# Refining a nanobody against holo-[acyl-carrier-protein] synthase

The target is holo-[acyl-carrier-protein] synthase from Rhizobiaceae, an enzyme that attaches a phosphopantetheine arm to acyl carrier protein. The binding site lies mostly across its β-strands and nearby loops. Every structure and binding effect described here is computed, and none is measured.

Target sequence: MIVGIGADLIEVERIADALAHRGDRFVARFCTDAEQLATPALAPASYYATVFAVKEAVLKALGTGISRWVSWHDINISVGPIKICIELEGGAKRRLSKLGGGEIHCCIGGSKAYVQAFVLIEQAPFSRIVQAR

Starting nanobody: QVQLQESGGGLVQAGGSLRLSCAASGSISSINVMGWYRQAPGKQRELVAAINTGGMAIYANSVKGRFTISRDNAANTVYLQMNSLKPEDTAVYYCNVVNILSPVKLTQYWGQGTQVTVSS

Residues are numbered sequentially along each chain, without an antibody numbering scheme. The nanobody's CDR2 loop lies over the target strands carrying His105 and Phe118, while CDR3 meets the target's N-terminal stretch and Gly63.

All substitutions are in the nanobody. Each variant is built on the baseline, the best design so far, and replaces it only if predicted to bind better.

## 1. Position 52

Problem: How does the variant with tyrosine in place of Asn52 stack up against the baseline?

Solution: Behind it in predicted binding. Asn52, in CDR2, rests against target Phe118. Aromatic rings can pair well, but this variant has no reliable modelled placement, perhaps because tyrosine needs more room.

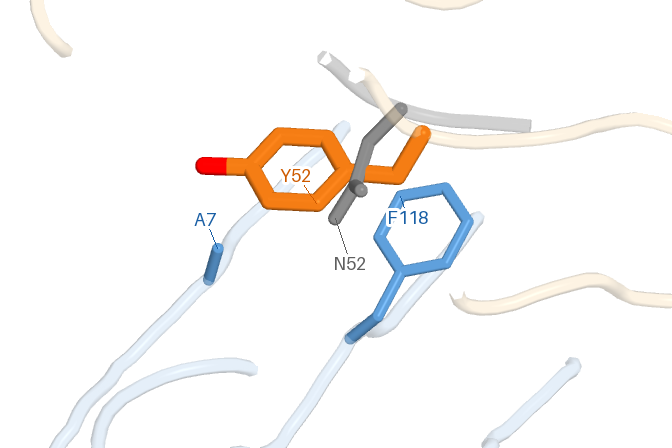
Tyrosine in place of Asn52 near target Ala7 and Phe118, with the old side chain gray, the new one orange and target residues blue. Throughout, dashed lines are the polar contacts of just the one model drawn; a bond that most other predictions lack is treated as absent in the text.

## 2. Position 98

Problem: Is the variant with aspartate in place of Val98 a stronger binder?

Solution: No, it is predicted to be far weaker. Val98, in CDR3, touches target Ile5, and with aspartate the binding arrangement becomes uncertain. Burying a charge against a hydrocarbon side chain is probably costly.

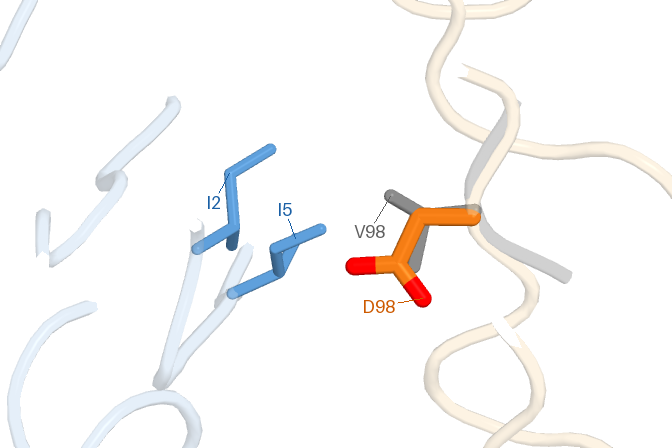
Aspartate in place of Val98, overlaid on the baseline pose near target Ile2 and Ile5.

## 3. Positions 57 and 106

Problem: Are isoleucine in place of Ala57 and valine in place of Leu106 bad news for binding?

Solution: Yes, predicted binding suffers badly. Ala57 in CDR2 only grazes target Cys107, while Leu106 in CDR3 lies against target Gly4. The variant cannot be placed dependably. Added bulk at 57 or lost reach at 106 could be responsible.

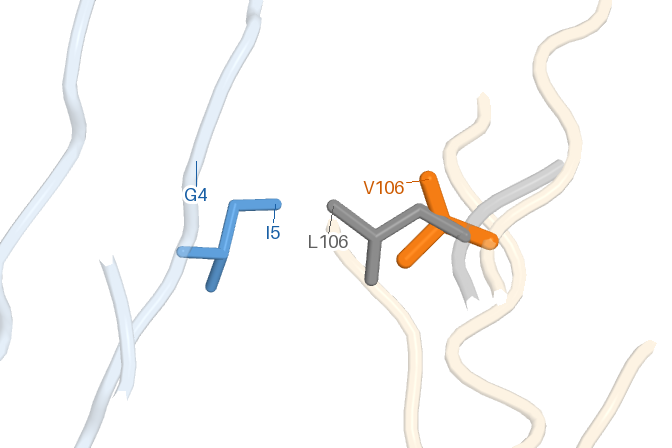
Valine in place of Leu106, overlaid on the baseline pose near target Gly4 and Ile5.

## 4. Position 56

Problem: Where does isoleucine in place of Met56 leave the design?

Solution: Far behind the baseline in predicted binding. Met56, in CDR2, nestles among target Cys107, Ile108, Gln116, Ala117 and Phe118. Isoleucine is also hydrophobic, yet yields no trustworthy complex. This spot may need methionine's flexible, unbranched chain.

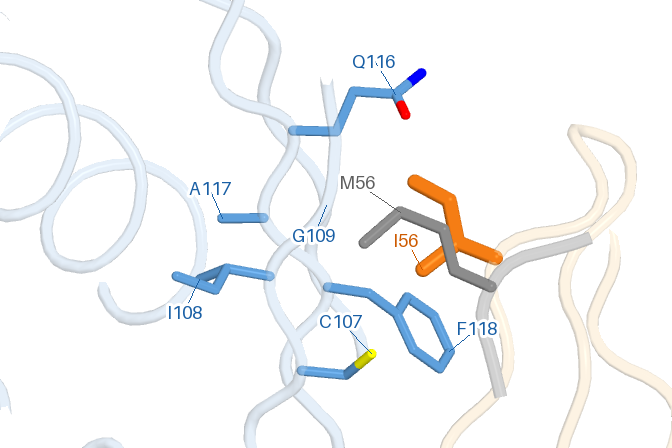
Isoleucine in place of Met56, with target Cys107, Ile108, Gln116 and Phe118.

## 5. Positions 33, 52 and 106

Problem: Do proline in place of Val33, glutamate in place of Asn52 and tyrosine in place of Leu106 make a stronger binder?

Solution: No, a much weaker one is predicted. Val33, in CDR1, bridges target Ile5 and Phe118, Asn52 also meets Phe118, and Leu106 covers target Gly4. The variant's placement is unresolved. Backbone strain, buried charge and crowding are all plausible, and cannot be separated here.

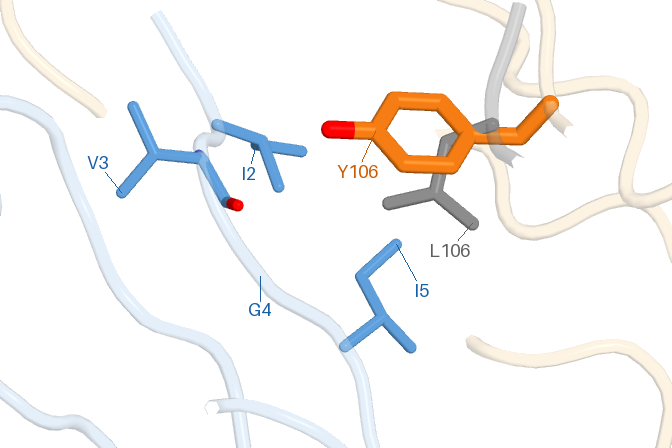
Tyrosine in place of Leu106, overlaid on the baseline pose along target Ile2 to Ile5.

## 6. Position 58

Problem: Is threonine in place of Ile58 bad news for binding?

Solution: Yes, computed binding falls steeply. Ile58, in CDR2, sits among target His105, Cys106, Cys107, Phe118 and Leu120. Threonine leaves the docking uncertain, probably because its hydroxyl suits this largely nonpolar patch poorly.

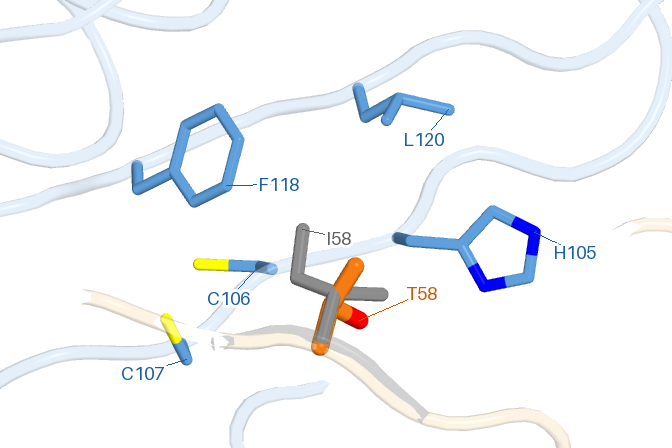
Threonine in place of Ile58, overlaid on the baseline pose near target His105, Phe118 and Leu120.

## 7. Positions 58 and 105

Problem: How do valine in place of Ile58 and arginine in place of Lys105 stack up against the baseline?

Solution: Ahead of it in predicted binding, so both are carried forward. Val58 gives up target Cys107 but keeps His105, Cys106, Phe118 and Leu120, and framework Leu47 now leans on target Glu122. Nanobody position 105, in CDR3, has no lasting contact before or after.

Neither substitution can be credited alone. Still, valine resembles threonine in shape, which suggests that polarity was the earlier difficulty.

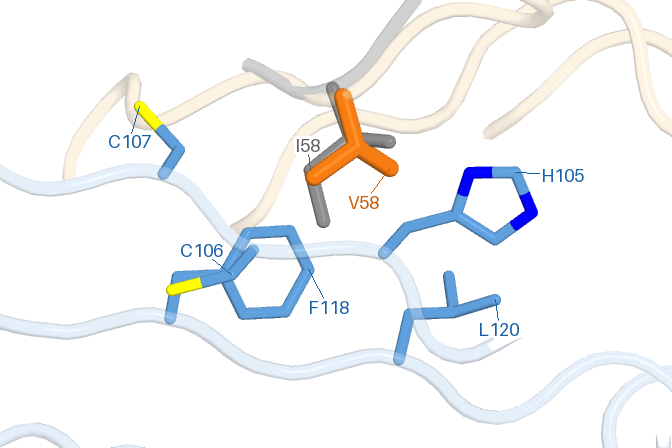
Valine in place of Ile58, with target His105, Cys106, Cys107, Phe118 and Leu120.

## 8. Position 98

Problem: Is the variant with isoleucine in place of Val98 a stronger binder?

Solution: No, it is expected to be far weaker. Valine touches target Ile5, whereas the isoleucine variant has no credible placement. Since aspartate also did poorly, the position seems sensitive to size as well as polarity.

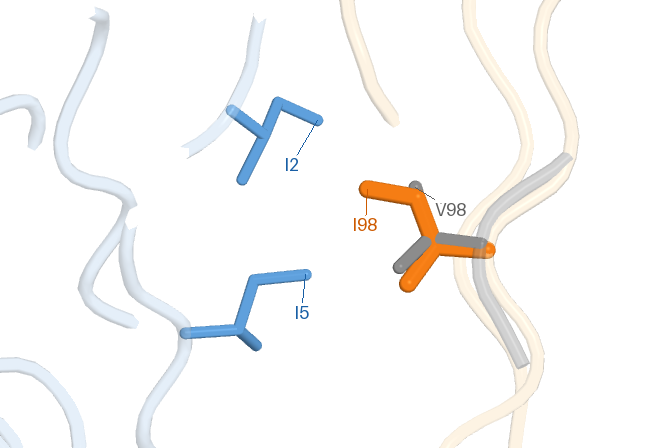
Isoleucine in place of Val98, overlaid on the baseline pose near target Ile2 and Ile5.

## 9. Positions 52, 56 and 58

Problem: Are methionine in place of Asn52, leucine in place of Met56 and glutamine in place of Val58 bad news for binding?

Solution: Yes, predicted binding drops sharply. The original residues all touch target Phe118, and without them no dependable complex emerges. Branching at 56 and polarity at 58 echo earlier losses, though no single cause is isolated.

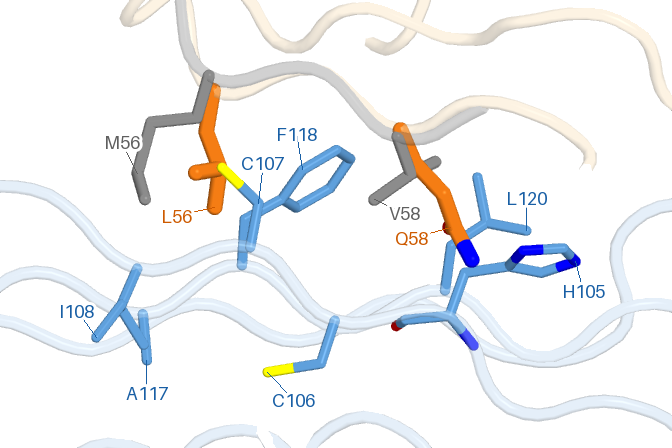
Leucine in place of Met56 and glutamine in place of Val58, overlaid on the baseline pose near target His105, Cys107 and Phe118.

## 10. Positions 59, 104 and 107

Problem: How do phenylalanine in place of Tyr59, glutamine in place of Val104 and isoleucine in place of Thr107 compare with the baseline?

Solution: They come out ahead in predicted binding, and all are carried forward. Gln104, in CDR3, keeps valine's contact with target Gly63 and adds a hydrogen bond to its backbone. Position 59 in CDR2 still just brushes target His105, and position 107 in CDR3 still makes no consistent contact. The hydrogen bond is a plausible explanation, but it is not tested alone.

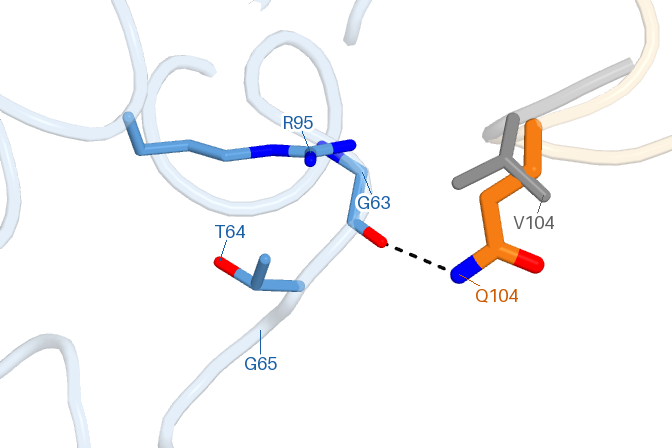
Glutamine in place of Val104, with target Gly63, Thr64, Gly65 and Arg95.

## 11. Positions 56 and 59

Problem: Do isoleucine in place of Met56 and glutamine in place of Phe59 strengthen binding?

Solution: No, modelled binding is much weaker. The baseline has Met56 settled between the target's strands and Phe59 skimming target His105, but the variant's position is unclear. Isoleucine at 56 was damaging alone, so little is learned about glutamine.

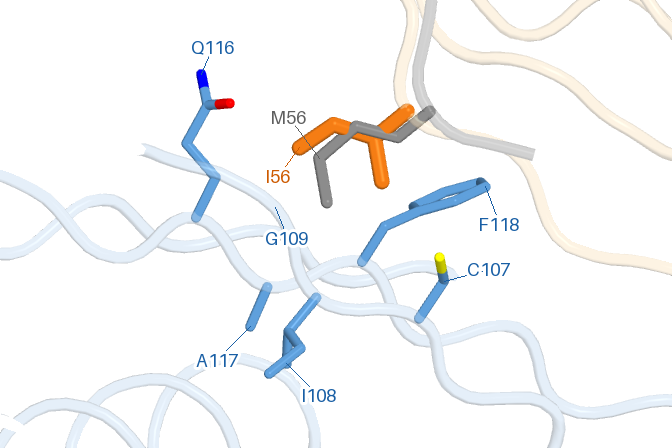
Isoleucine in place of Met56, with target Cys107, Ile108, Gln116 and Phe118.

## 12. Position 57

Problem: Is glycine in place of Ala57 bad news for binding?

Solution: No, the predicted effect is about neutral, and alanine stays. Alanine lightly touches target Cys107 and Phe118, while glycine grazes only Cys107. The methyl group apparently contributes little.

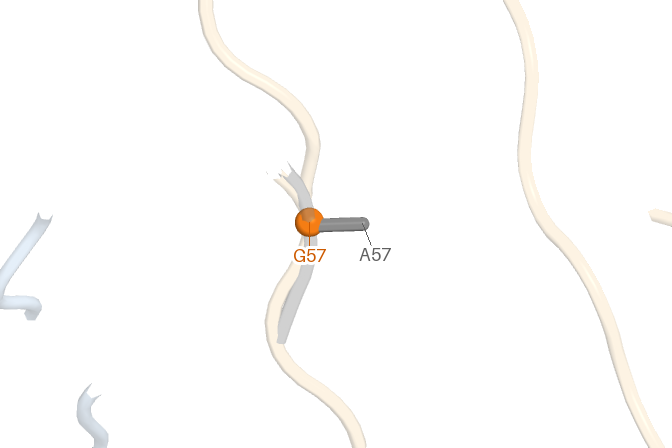
Glycine in place of Ala57, with no target residue close enough to be drawn.

## 13. Positions 50 and 58

Problem: How do threonine in place of Ala50 and arginine in place of Val58 stack up against the baseline?

Solution: Far behind it in predicted binding. Ala50, in CDR2, skirts target Phe118 and Leu120, which Val58 contacts directly. The variant cannot be positioned reliably. A long, charged arginine probably suits this patch poorly, though threonine may share the blame.

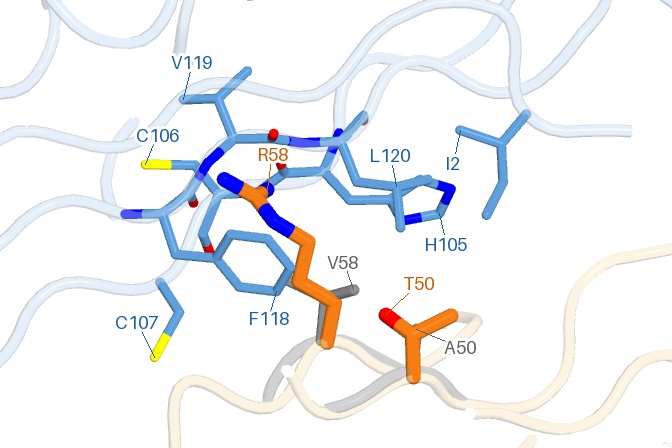
Threonine in place of Ala50 and arginine in place of Val58, overlaid on the baseline pose near target His105, Phe118 and Leu120.

## 14. Position 100

Problem: Is the variant with leucine in place of Ile100 a stronger binder?

Solution: Yes, it is predicted to be stronger and becomes the baseline. Both side chains reach from CDR3 to target Ile5, and Val98 now meets target Ile2. Framework Tyr37 loses its contact with target Met1 and its hydrogen bond to the Ile2 backbone, and framework Gln44 loses one to the target's Phe126 backbone.

These contacts do not clearly explain the gain. Leucine branches farther from the backbone, which may let CDR3 settle better.

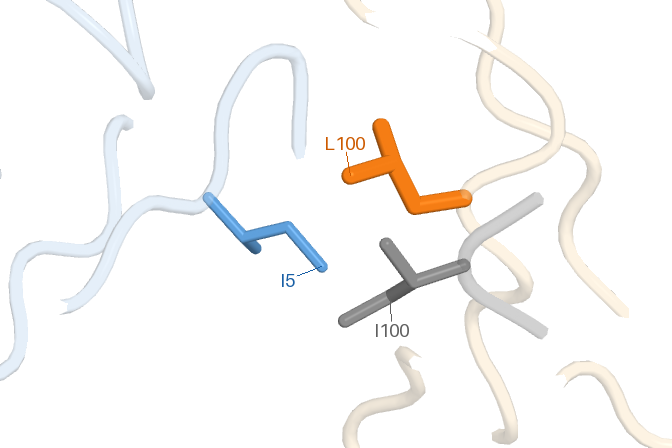
Leucine in place of Ile100, beside target Ile5.

## 15. Position 108

Problem: Is aspartate in place of Gln108 bad news for binding?

Solution: Yes, predicted binding suffers greatly. Gln108, in CDR3, lies against target Ile2 and hydrogen-bonds to its backbone, whereas aspartate merely brushes target Met1. Tyr37 also loses target Ile2, and Val58 loses target Cys106. Shorter and charged, aspartate probably cannot reproduce the amide's reach and bonding.

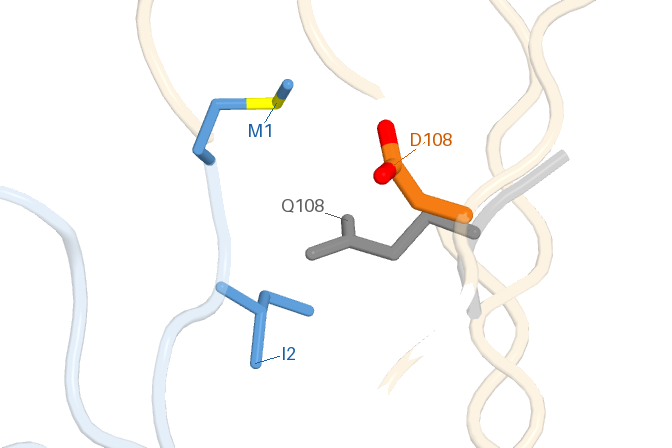
Aspartate in place of Gln108, near target Met1 and Ile2.

## 16. Positions 98 and 100

Problem: How do threonine in place of Val98 and isoleucine in place of Leu100 compare with the baseline?

Solution: They fall behind in predicted binding. Position 98 shifts from target Ile2 to Ile5, which position 100 still touches, and Leu106 loses target Val3. Tyr37 regains target Met1, while Gln44 meets target Pro125 and bonds to the Phe126 backbone again. Undoing the leucine substitution could explain the loss, so threonine's own effect is unclear.

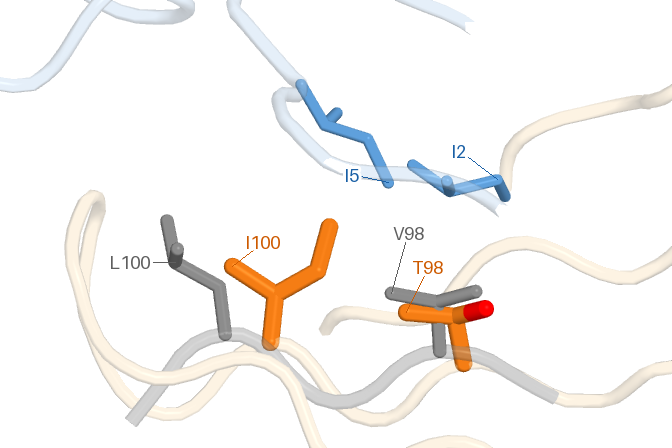
Threonine in place of Val98 and isoleucine in place of Leu100, near target Ile2 and Ile5.

## What the predictions favor

The best design is variant 14, predicted to bind far better than the start, with a confidently modelled interface. It carries Val58, Phe59, Leu100, Gln104, Arg105 and Ile107.

Final nanobody: QVQLQESGGGLVQAGGSLRLSCAASGSISSINVMGWYRQAPGKQRELVAAINTGGMAVFANSVKGRFTISRDNAANTVYLQMNSLKPEDTAVYYCNVVNLLSPQRLIQYWGQGTQVTVSS

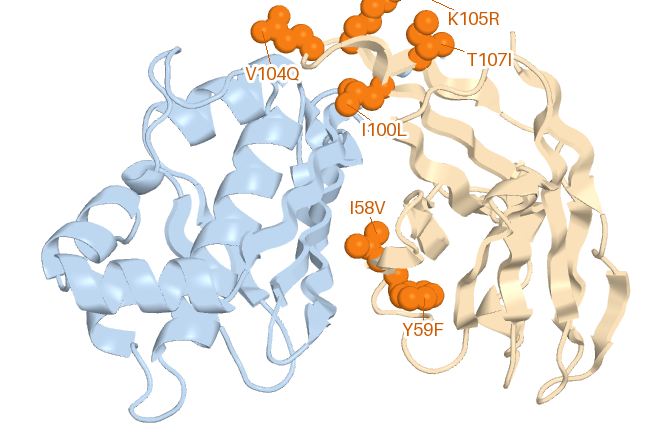
The final complex, with the target pale blue, the nanobody pale orange and side chains that differ from the start as orange spheres.

Around target Phe118, the predictions favor flexible methionine at nanobody position 56 and a compact hydrophobic residue at 58, with Val33 and Asn52 retained. Along target Ile2 to Ile5, they favor Val98, Leu100 and Leu106. Gln108 supplies an amide for the target's Ile2 backbone, and Gln104 does likewise for Gly63, though its individual benefit is uncertain.

The predictions argue against branching at 56, polar or charged side chains at 58, tyrosine at 52, isoleucine at 98, and aspartate at 98 or 108. On this surface, exact shape appears to matter as much as hydrophobicity.